Substitutions in a nanobody designed against ribosomal protein bS6

The target was the small ribosomal subunit protein bS6 from Trichormus variabilis: MSTVYETLYILRPDLTDEQVELAIAKYQNLLQEQGATDIEVQNRGKRRLAYEIKKQRDGFYVQFNYNAPGKAIAILERAMRLSEEVIRYLTVKQEVTKEKEDKVAVTA

The starting binder was a nanobody (VHH) of 124 residues: EVQLVESGGGVVQPGGSLRLSCAASGFTIDNSGMYWYRQAAGIERELIASISRKDNIEYVDSVKGRFTISRDNSENTMYLQMNSLRAEDTGLYYCAAFRRLRKYGTVTRLSFYWGQGTLVTVSS

This is the structural model for those sequences.
Amino acid sequence: MSTVYETLYILRPDLTDEQVELAIAKYQNLLQEQGATDIEVQNRGKRRLAYEIKKQRDGFYVQFNYNAPGKAIAILERAMRLSEEVIRYLTVKQEVTKEKEDKVAVTA
Amino acid sequence: EVQLVESGGGVVQPGGSLRLSCAASGFTIDNSGMYWYRQAAGIERELIASISRKDNIEYVDSVKGRFTISRDNSENTMYLQMNSLRAEDTGLYYCAAFRRLRKYGTVTRLSFYWGQGTLVTVSS
């Protein structure tokens, strides 16, 4: 049985693009060490302009979609909570689909 | 198929040198951030050196002045020159890369790839 998660997190807006990539690499590695698979990464970019008027958060928004055991989430979120670069995060569990179990065979 | 294959690890005495290679296939490294990590036994994997798509280079303090990251886009290979090796440099060395898959507006889809690692042992 697989469990699919989505984690959205926000990095400080003063990071360079290189620093954002390093942060993404750090958290991807942490998930992989904890048994995560099928990690898809979206760097959603920096939210800017008009933010100061009506926006809640300025920063670099990054989205991970992945399959992992539940304990991986706790470890990831603790690392983000303790970090200097992540200002907010949210993980949502997604519905497990039978399709992944039925598509074990792959061309090779 | 994307692969990263490390080579050049081995056993060396303290003070010695090794040059690690990371050969990439399935993508070109010229549009990728590239990274070296190491993992000592019982410890989490540690980033030690990086080279950005724009050739900006960073090192952790413990290797600055001793290790040099570089890449050769024509050979599609990244290198780590390790000099003045110490016992604490012992570990499994991994290369890693981001590949940009698609950009849509401000959103960039990325894939992150790891090699299998090459073992470096610094021992007398």

The site combined a target helix, bearing E18, E21, L22, A25 and Q28, with a strand running through target V41 to G45. The binder's first two recognition loops, CDR1 and CDR2, met the acidic beginning of the helix and target L22. Its third loop, CDR3, paired backbone to backbone with the strand through T108 and L110, and laid F98 and F112 against the helix.

All structures and binding outcomes here came from computed models of the complex, and none was measured. Numbering is sequential along each chain rather than by an antibody scheme, and residues belong to the binder unless marked as the target's. Each variant was built on, and compared with, the best design so far.

The first variant, S50→D, replaced a CDR2 serine that only grazed target L22. It was predicted to bind worse than the start and was set aside. The binder could not be placed reliably, so the new contacts were unknown. One possibility is that a negative charge was unwelcome beside a leucine on an already acidic helix.

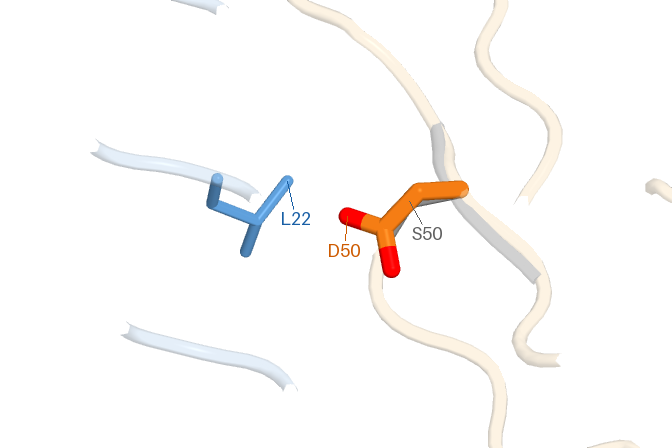
S50→D overlaid on the earlier pose near target L22, with the old side chain gray, the new one orange and target residues blue. Dashes in these pictures mark polar contacts in a single prediction; the text goes by what most predictions agree on, which may be fewer bonds.

S111→R changed a CDR3 serine that had no consistent contact with the target. Predicted affinity was far higher, and this became the best design so far. The arginine merely brushed target I39, while framework R45 lost a backbone hydrogen bond to target E33. These contacts did not explain so large a gain.

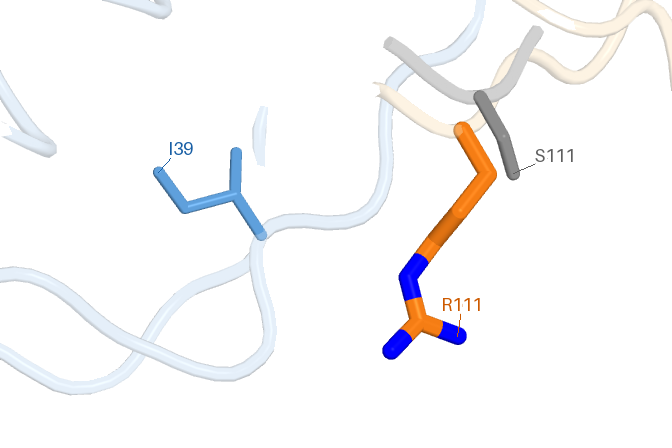
S111→R beside target I39.

V107→Q + F112→L altered both parts of the CDR3 interface. V107 had rested against target Q42 and R44 on the strand, and F112 against target Q28 and N29 on the helix. The pair ranked far worse and was dropped. Q107 held on to target R44 alone, L112 lay against target A25 and Q28 with a backbone hydrogen bond to the latter, and T106 lost its hydrogen bond to the strand. New contacts from R45 and F98 apparently did not compensate. Either substitution, or both, could have loosened the fit.

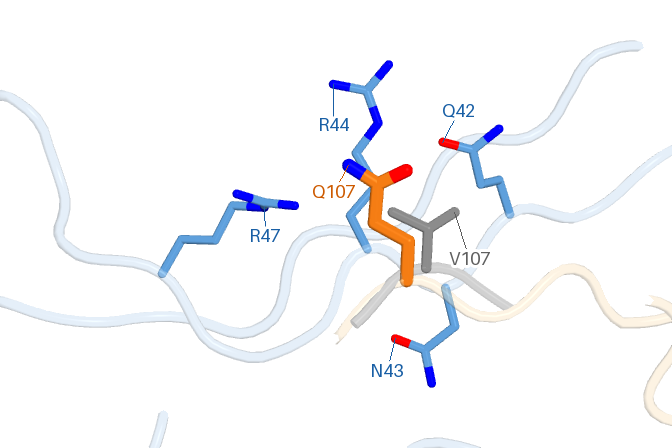
V107→Q among target Q42, N43, R44 and R47.

V107→Y put an aromatic ring in place of the valine lying against target Q42 and R44. This was predicted to weaken binding greatly, so valine stayed. No dependable arrangement of the complex emerged. The ring may have been too bulky for a position where the two backbones had to run close together.

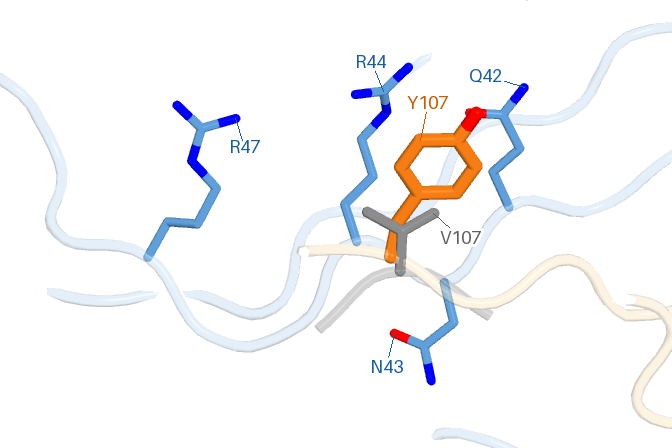
V107→Y with target Q42, N43, R44 and R47.

Next door, T106→H replaced the threonine that hydrogen-bonded to the backbone of target R44. The variant was predicted to bind far worse and was discarded. Histidine made only glancing contact with target N43, R44 and G45, and the bond was gone. A backbone partner has little freedom to move, so the bond probably depended on threonine's particular reach and shape.

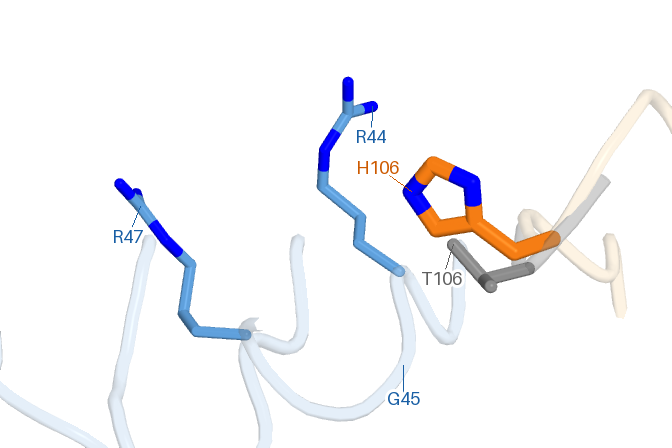
T106→H near target R44, G45 and R47.

In CDR1, G33→S added a small side chain where glycine had lightly touched target E21. It was predicted to strengthen binding and was carried forward with R111. The serine hydrogen-bonded to target E21, while R53 lost its salt bridge to that same glutamate. The exchange may have paid because a short serine gives up less freedom of motion on binding than a long arginine does.

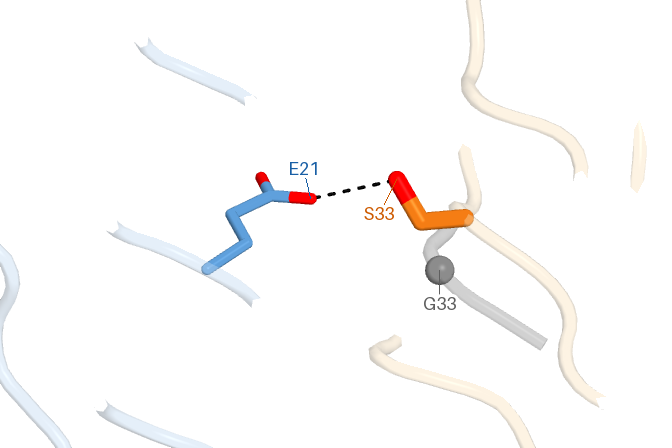
G33→S beside target E21.

N56→H + V107→Y changed a CDR2 asparagine that hydrogen-bonded to target E18, along with the valine against target Q42 and R44. Predicted affinity was lower, and neither was kept. H56 touched target E18 without the hydrogen bond. Y107 retained valine's partners and R109 gained a salt bridge to target E40, but T106 lost its bond to the strand. The missing hydrogen bonds were a plausible cost, though it could not be divided between the substitutions.

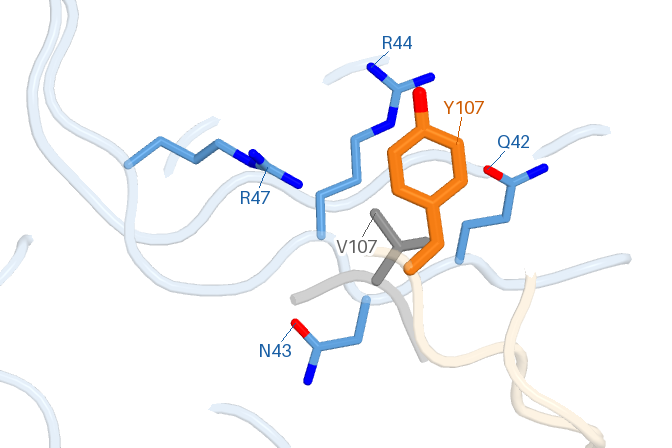
V107→Y shown against target Q42, N43, R44 and R47.

L110→I + F112→T introduced two side chains that branch right next to the backbone. L110 had met target V41 through both backbone pairing and side-chain packing, and F112 had covered target A25 and Q28. The variant ranked far worse and was rejected. Its binding position was too uncertain to read contacts from. Reshaping the leucine and removing the ring may have disturbed the hold on strand and helix at once.

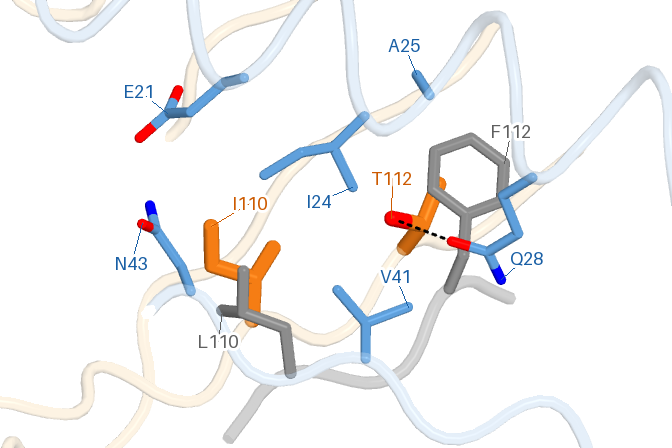
L110→I + F112→T with target E21, I24, A25, Q28, V41 and N43.

R53→Y + R109→W exchanged two arginines for aromatic residues. R53 in CDR2 by now had no stable partner, and R109 in CDR3 only skimmed target V41 and Q42. Together the substitutions were predicted to boost binding, and both entered the best design so far. W109 settled against target Q42, while Y53 lay loosely by target D17 and E21. Salt bridges appeared from K54 to target D17 and from R100 to target E21, and framework E44 no longer sat near the like charge of target E33. Better packing and charge pairing could both have contributed, so the credit belonged to the pair.

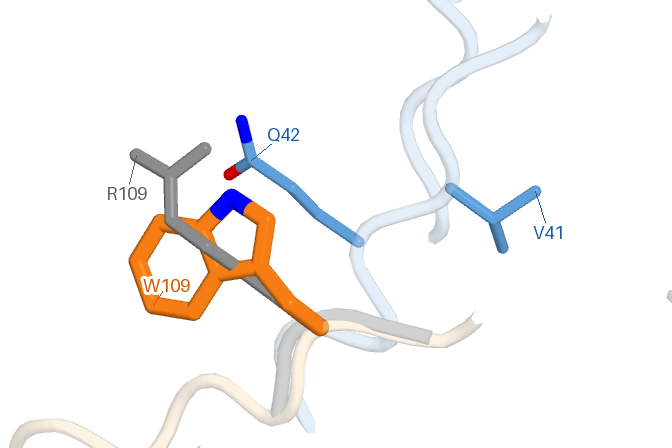
R109→W next to target V41 and Q42.

K54→Y + V107→Y placed tyrosines at the CDR2 lysine bridging to target D17 and at the valine contacting target Q42 and R44. Predicted affinity was far lower, and the variant was abandoned. The models gave no trustworthy placement. Tyrosine could not supply the lysine's charge, but V107→Y had already been very costly alone, leaving the importance of K54 unresolved.

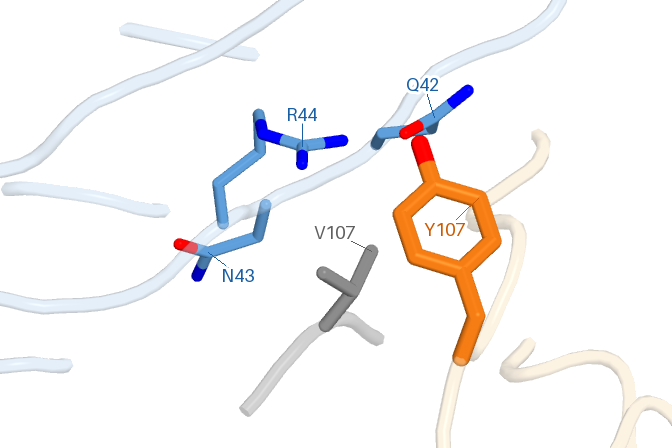
V107→Y superimposed on the earlier pose, with target Q42, N43 and R44.

F112→L, this time alone, replaced a ring that now spanned target A25, Q28 and N29. It was predicted to diminish binding, and phenylalanine was retained. Leucine reached target A25 and Q28 but not N29. Elsewhere, Y53 gained a hydrogen bond to target D17 and N56 lost its packing against target E18. The broad, flat ring probably matched this face of the helix better.

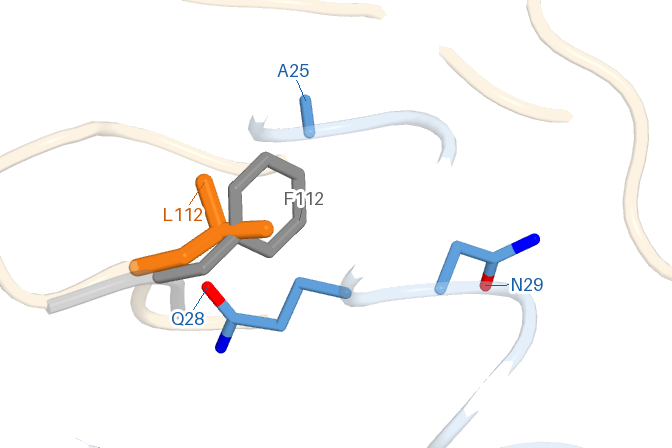
F112→L against target A25, Q28 and N29.

V107→T swapped a methyl group for a hydroxyl on the side chain touching target Q42 and R44. The variant ranked about the same, so the best design so far kept valine. Threonine preserved both contacts. Set beside the tyrosine results, this suggested that a compact, branched shape mattered more here than being wholly nonpolar.

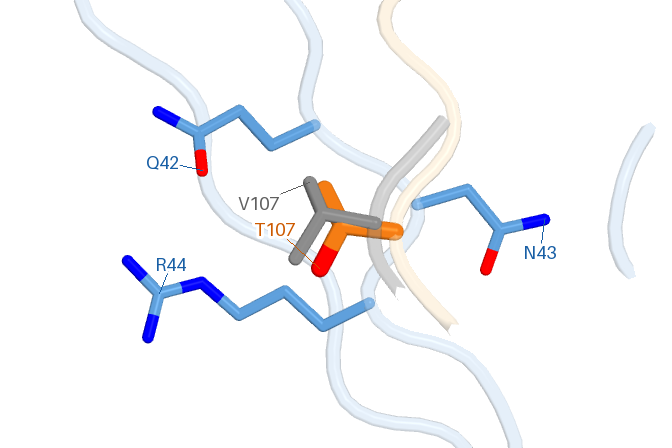
V107→T alongside target Q42, N43 and R44.

S50→M lengthened a CDR2 side chain that at this stage made no lasting target contact. Predicted affinity was essentially unchanged, and serine remained. Methionine reached target E18 and L22, showing that added contact need not bring a gain. Since a larger residue fitted, the earlier trouble with aspartate more likely came from charge than from size.

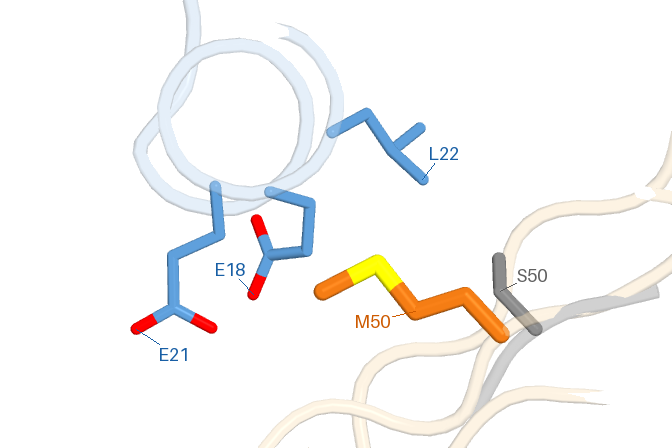
S50→M near target E18, E21 and L22.

F98→I + F112→Y changed both CDR3 rings on the helix, where F98 covered target I24 and A25 and F112 covered target A25, Q28 and N29. The combination was predicted to bind worse and was not adopted. I98 contacted target E21 instead of the hydrophobic pair, and Y112 lacked the contact with target N29. Poorer coverage of the helix was a likely cause, with each substitution's share unknown.

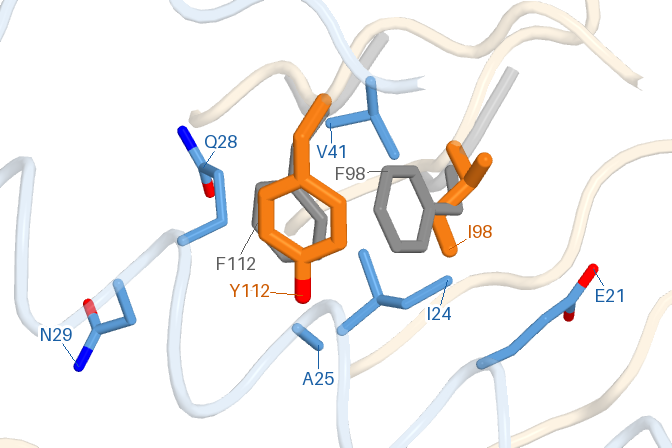
F98→I + F112→Y among target E21, I24, A25, Q28, N29 and V41.

F112→I put a branched aliphatic residue in place of the ring over target A25, Q28 and N29. It ranked worse and was left behind. The binder shifted, with I112 meeting target I24 and Q28 and making a backbone hydrogen bond to the latter. Y35, Y37 and R111 found new contacts, but S33 and S52 lost their hydrogen bonds to the helix and Y35 left target L22. Phenylalanine may therefore have helped to position the other loops.

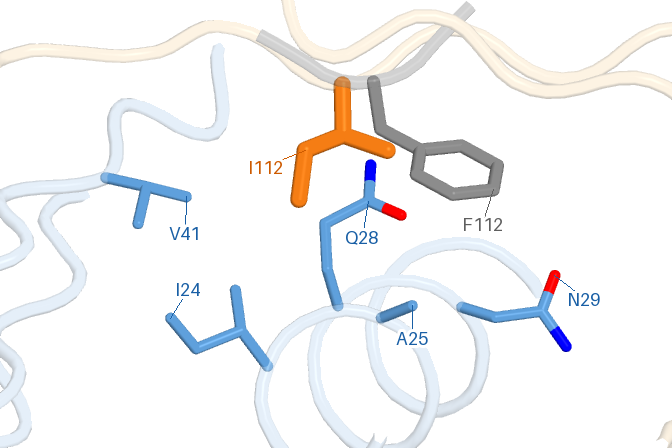
F112→I with target I24, A25, Q28, N29 and V41.

W109→N exchanged the tryptophan lying on target Q42 for a small polar residue. The substitution was predicted to weaken binding, so tryptophan stayed. Asparagine made only faint contact with target V41 and Q42, suggesting that the large ring provided useful surface against the strand.

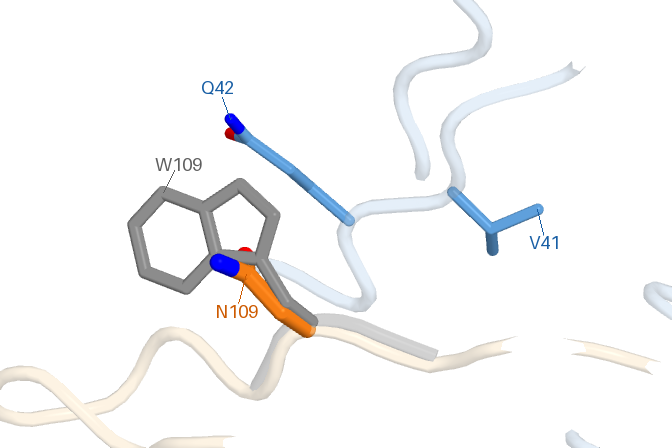
W109→N beside target V41 and Q42.

S52→R + W109→Q replaced a CDR2 serine that sat against and hydrogen-bonded to target E18, together with the tryptophan on target Q42. This variant was predicted to bind far worse and was dropped. It could not be positioned with confidence. Arginine's charge suits a glutamate, but it may have crowded a space that fitted serine, and losing the tryptophan probably carried its own cost.

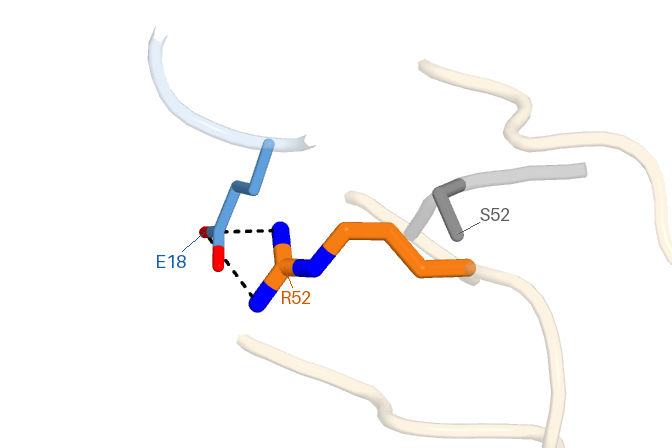
S52→R next to target E18.

Y35→V shortened the CDR1 residue that leaned on target L22. Predicted affinity was much lower, and tyrosine was kept. Valine had no consistent target contact. Y37 and E58 picked up contacts on the helix, but K54 lost its salt bridge to target D17 and F112 lost touch with target N29. Valine was probably too short to reach the leucine, with effects that spread along the helix.

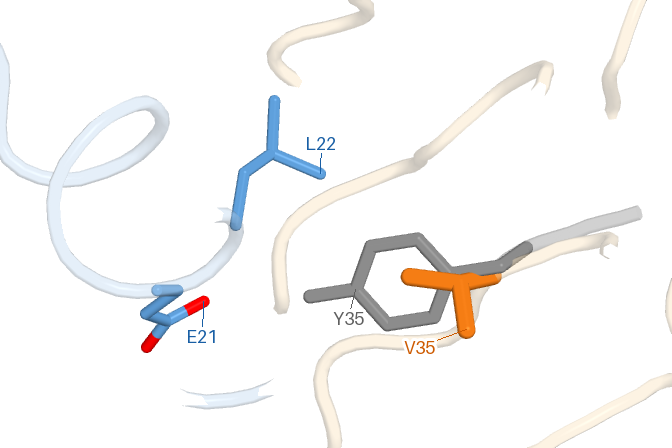
Y35→V near target E21 and L22.

The best design overall carried G33→S + R53→Y + R109→W + S111→R. It was predicted to bind far better than the start, with a confidently modelled interface. Its sequence was: EVQLVESGGGVVQPGGSLRLSCAASGFTIDNSSMYWYRQAAGIERELIASISYKDNIEYVDSVKGRFTISRDNSENTMYLQMNSLRAEDTGLYYCAAFRRLRKYGTVTWLRFYWGQGTLVTVSS

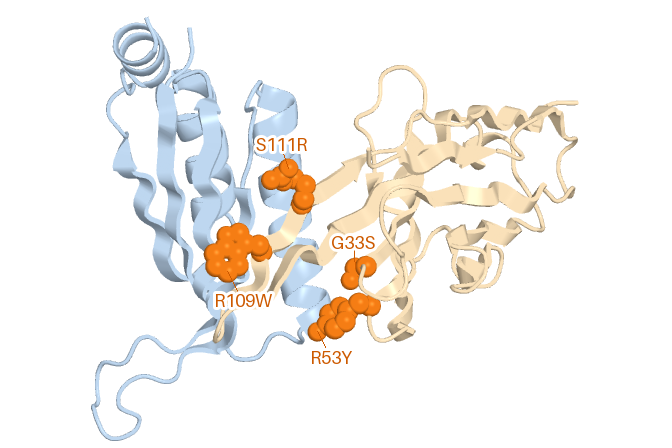
The whole final complex, with the target pale blue, the binder pale orange and the side chains that differ from the start as orange spheres.

Taken together, the predictions favored a binder that held both the strand and the helix. Along the strand, T108 and L110 paired with the backbone of target N43 and V41. Around them, the preferred residues were a hydrogen-bonding threonine at 106, a compact valine or threonine at 107 and a broad tryptophan at 109. Arginine was strongly favored over serine at 111, for reasons the contacts did not reveal.

On the helix, the predictions favored aromatic cover from Y35 over target L22 and from F112 over target A25, Q28 and N29. F98 and framework L47 and W114 extended that surface, though none was varied alone. The acidic end was met by small hydrogen-bonding residues, S33 for target E21 and S52 and N56 for target E18, with K54 and R100 supplying positive charge. The substitutions to avoid, by these predictions, were aspartate at 50, histidine at 106, a bulky ring at 107, a much smaller residue at 35 or 109, and an aliphatic replacement for the phenylalanine at 112.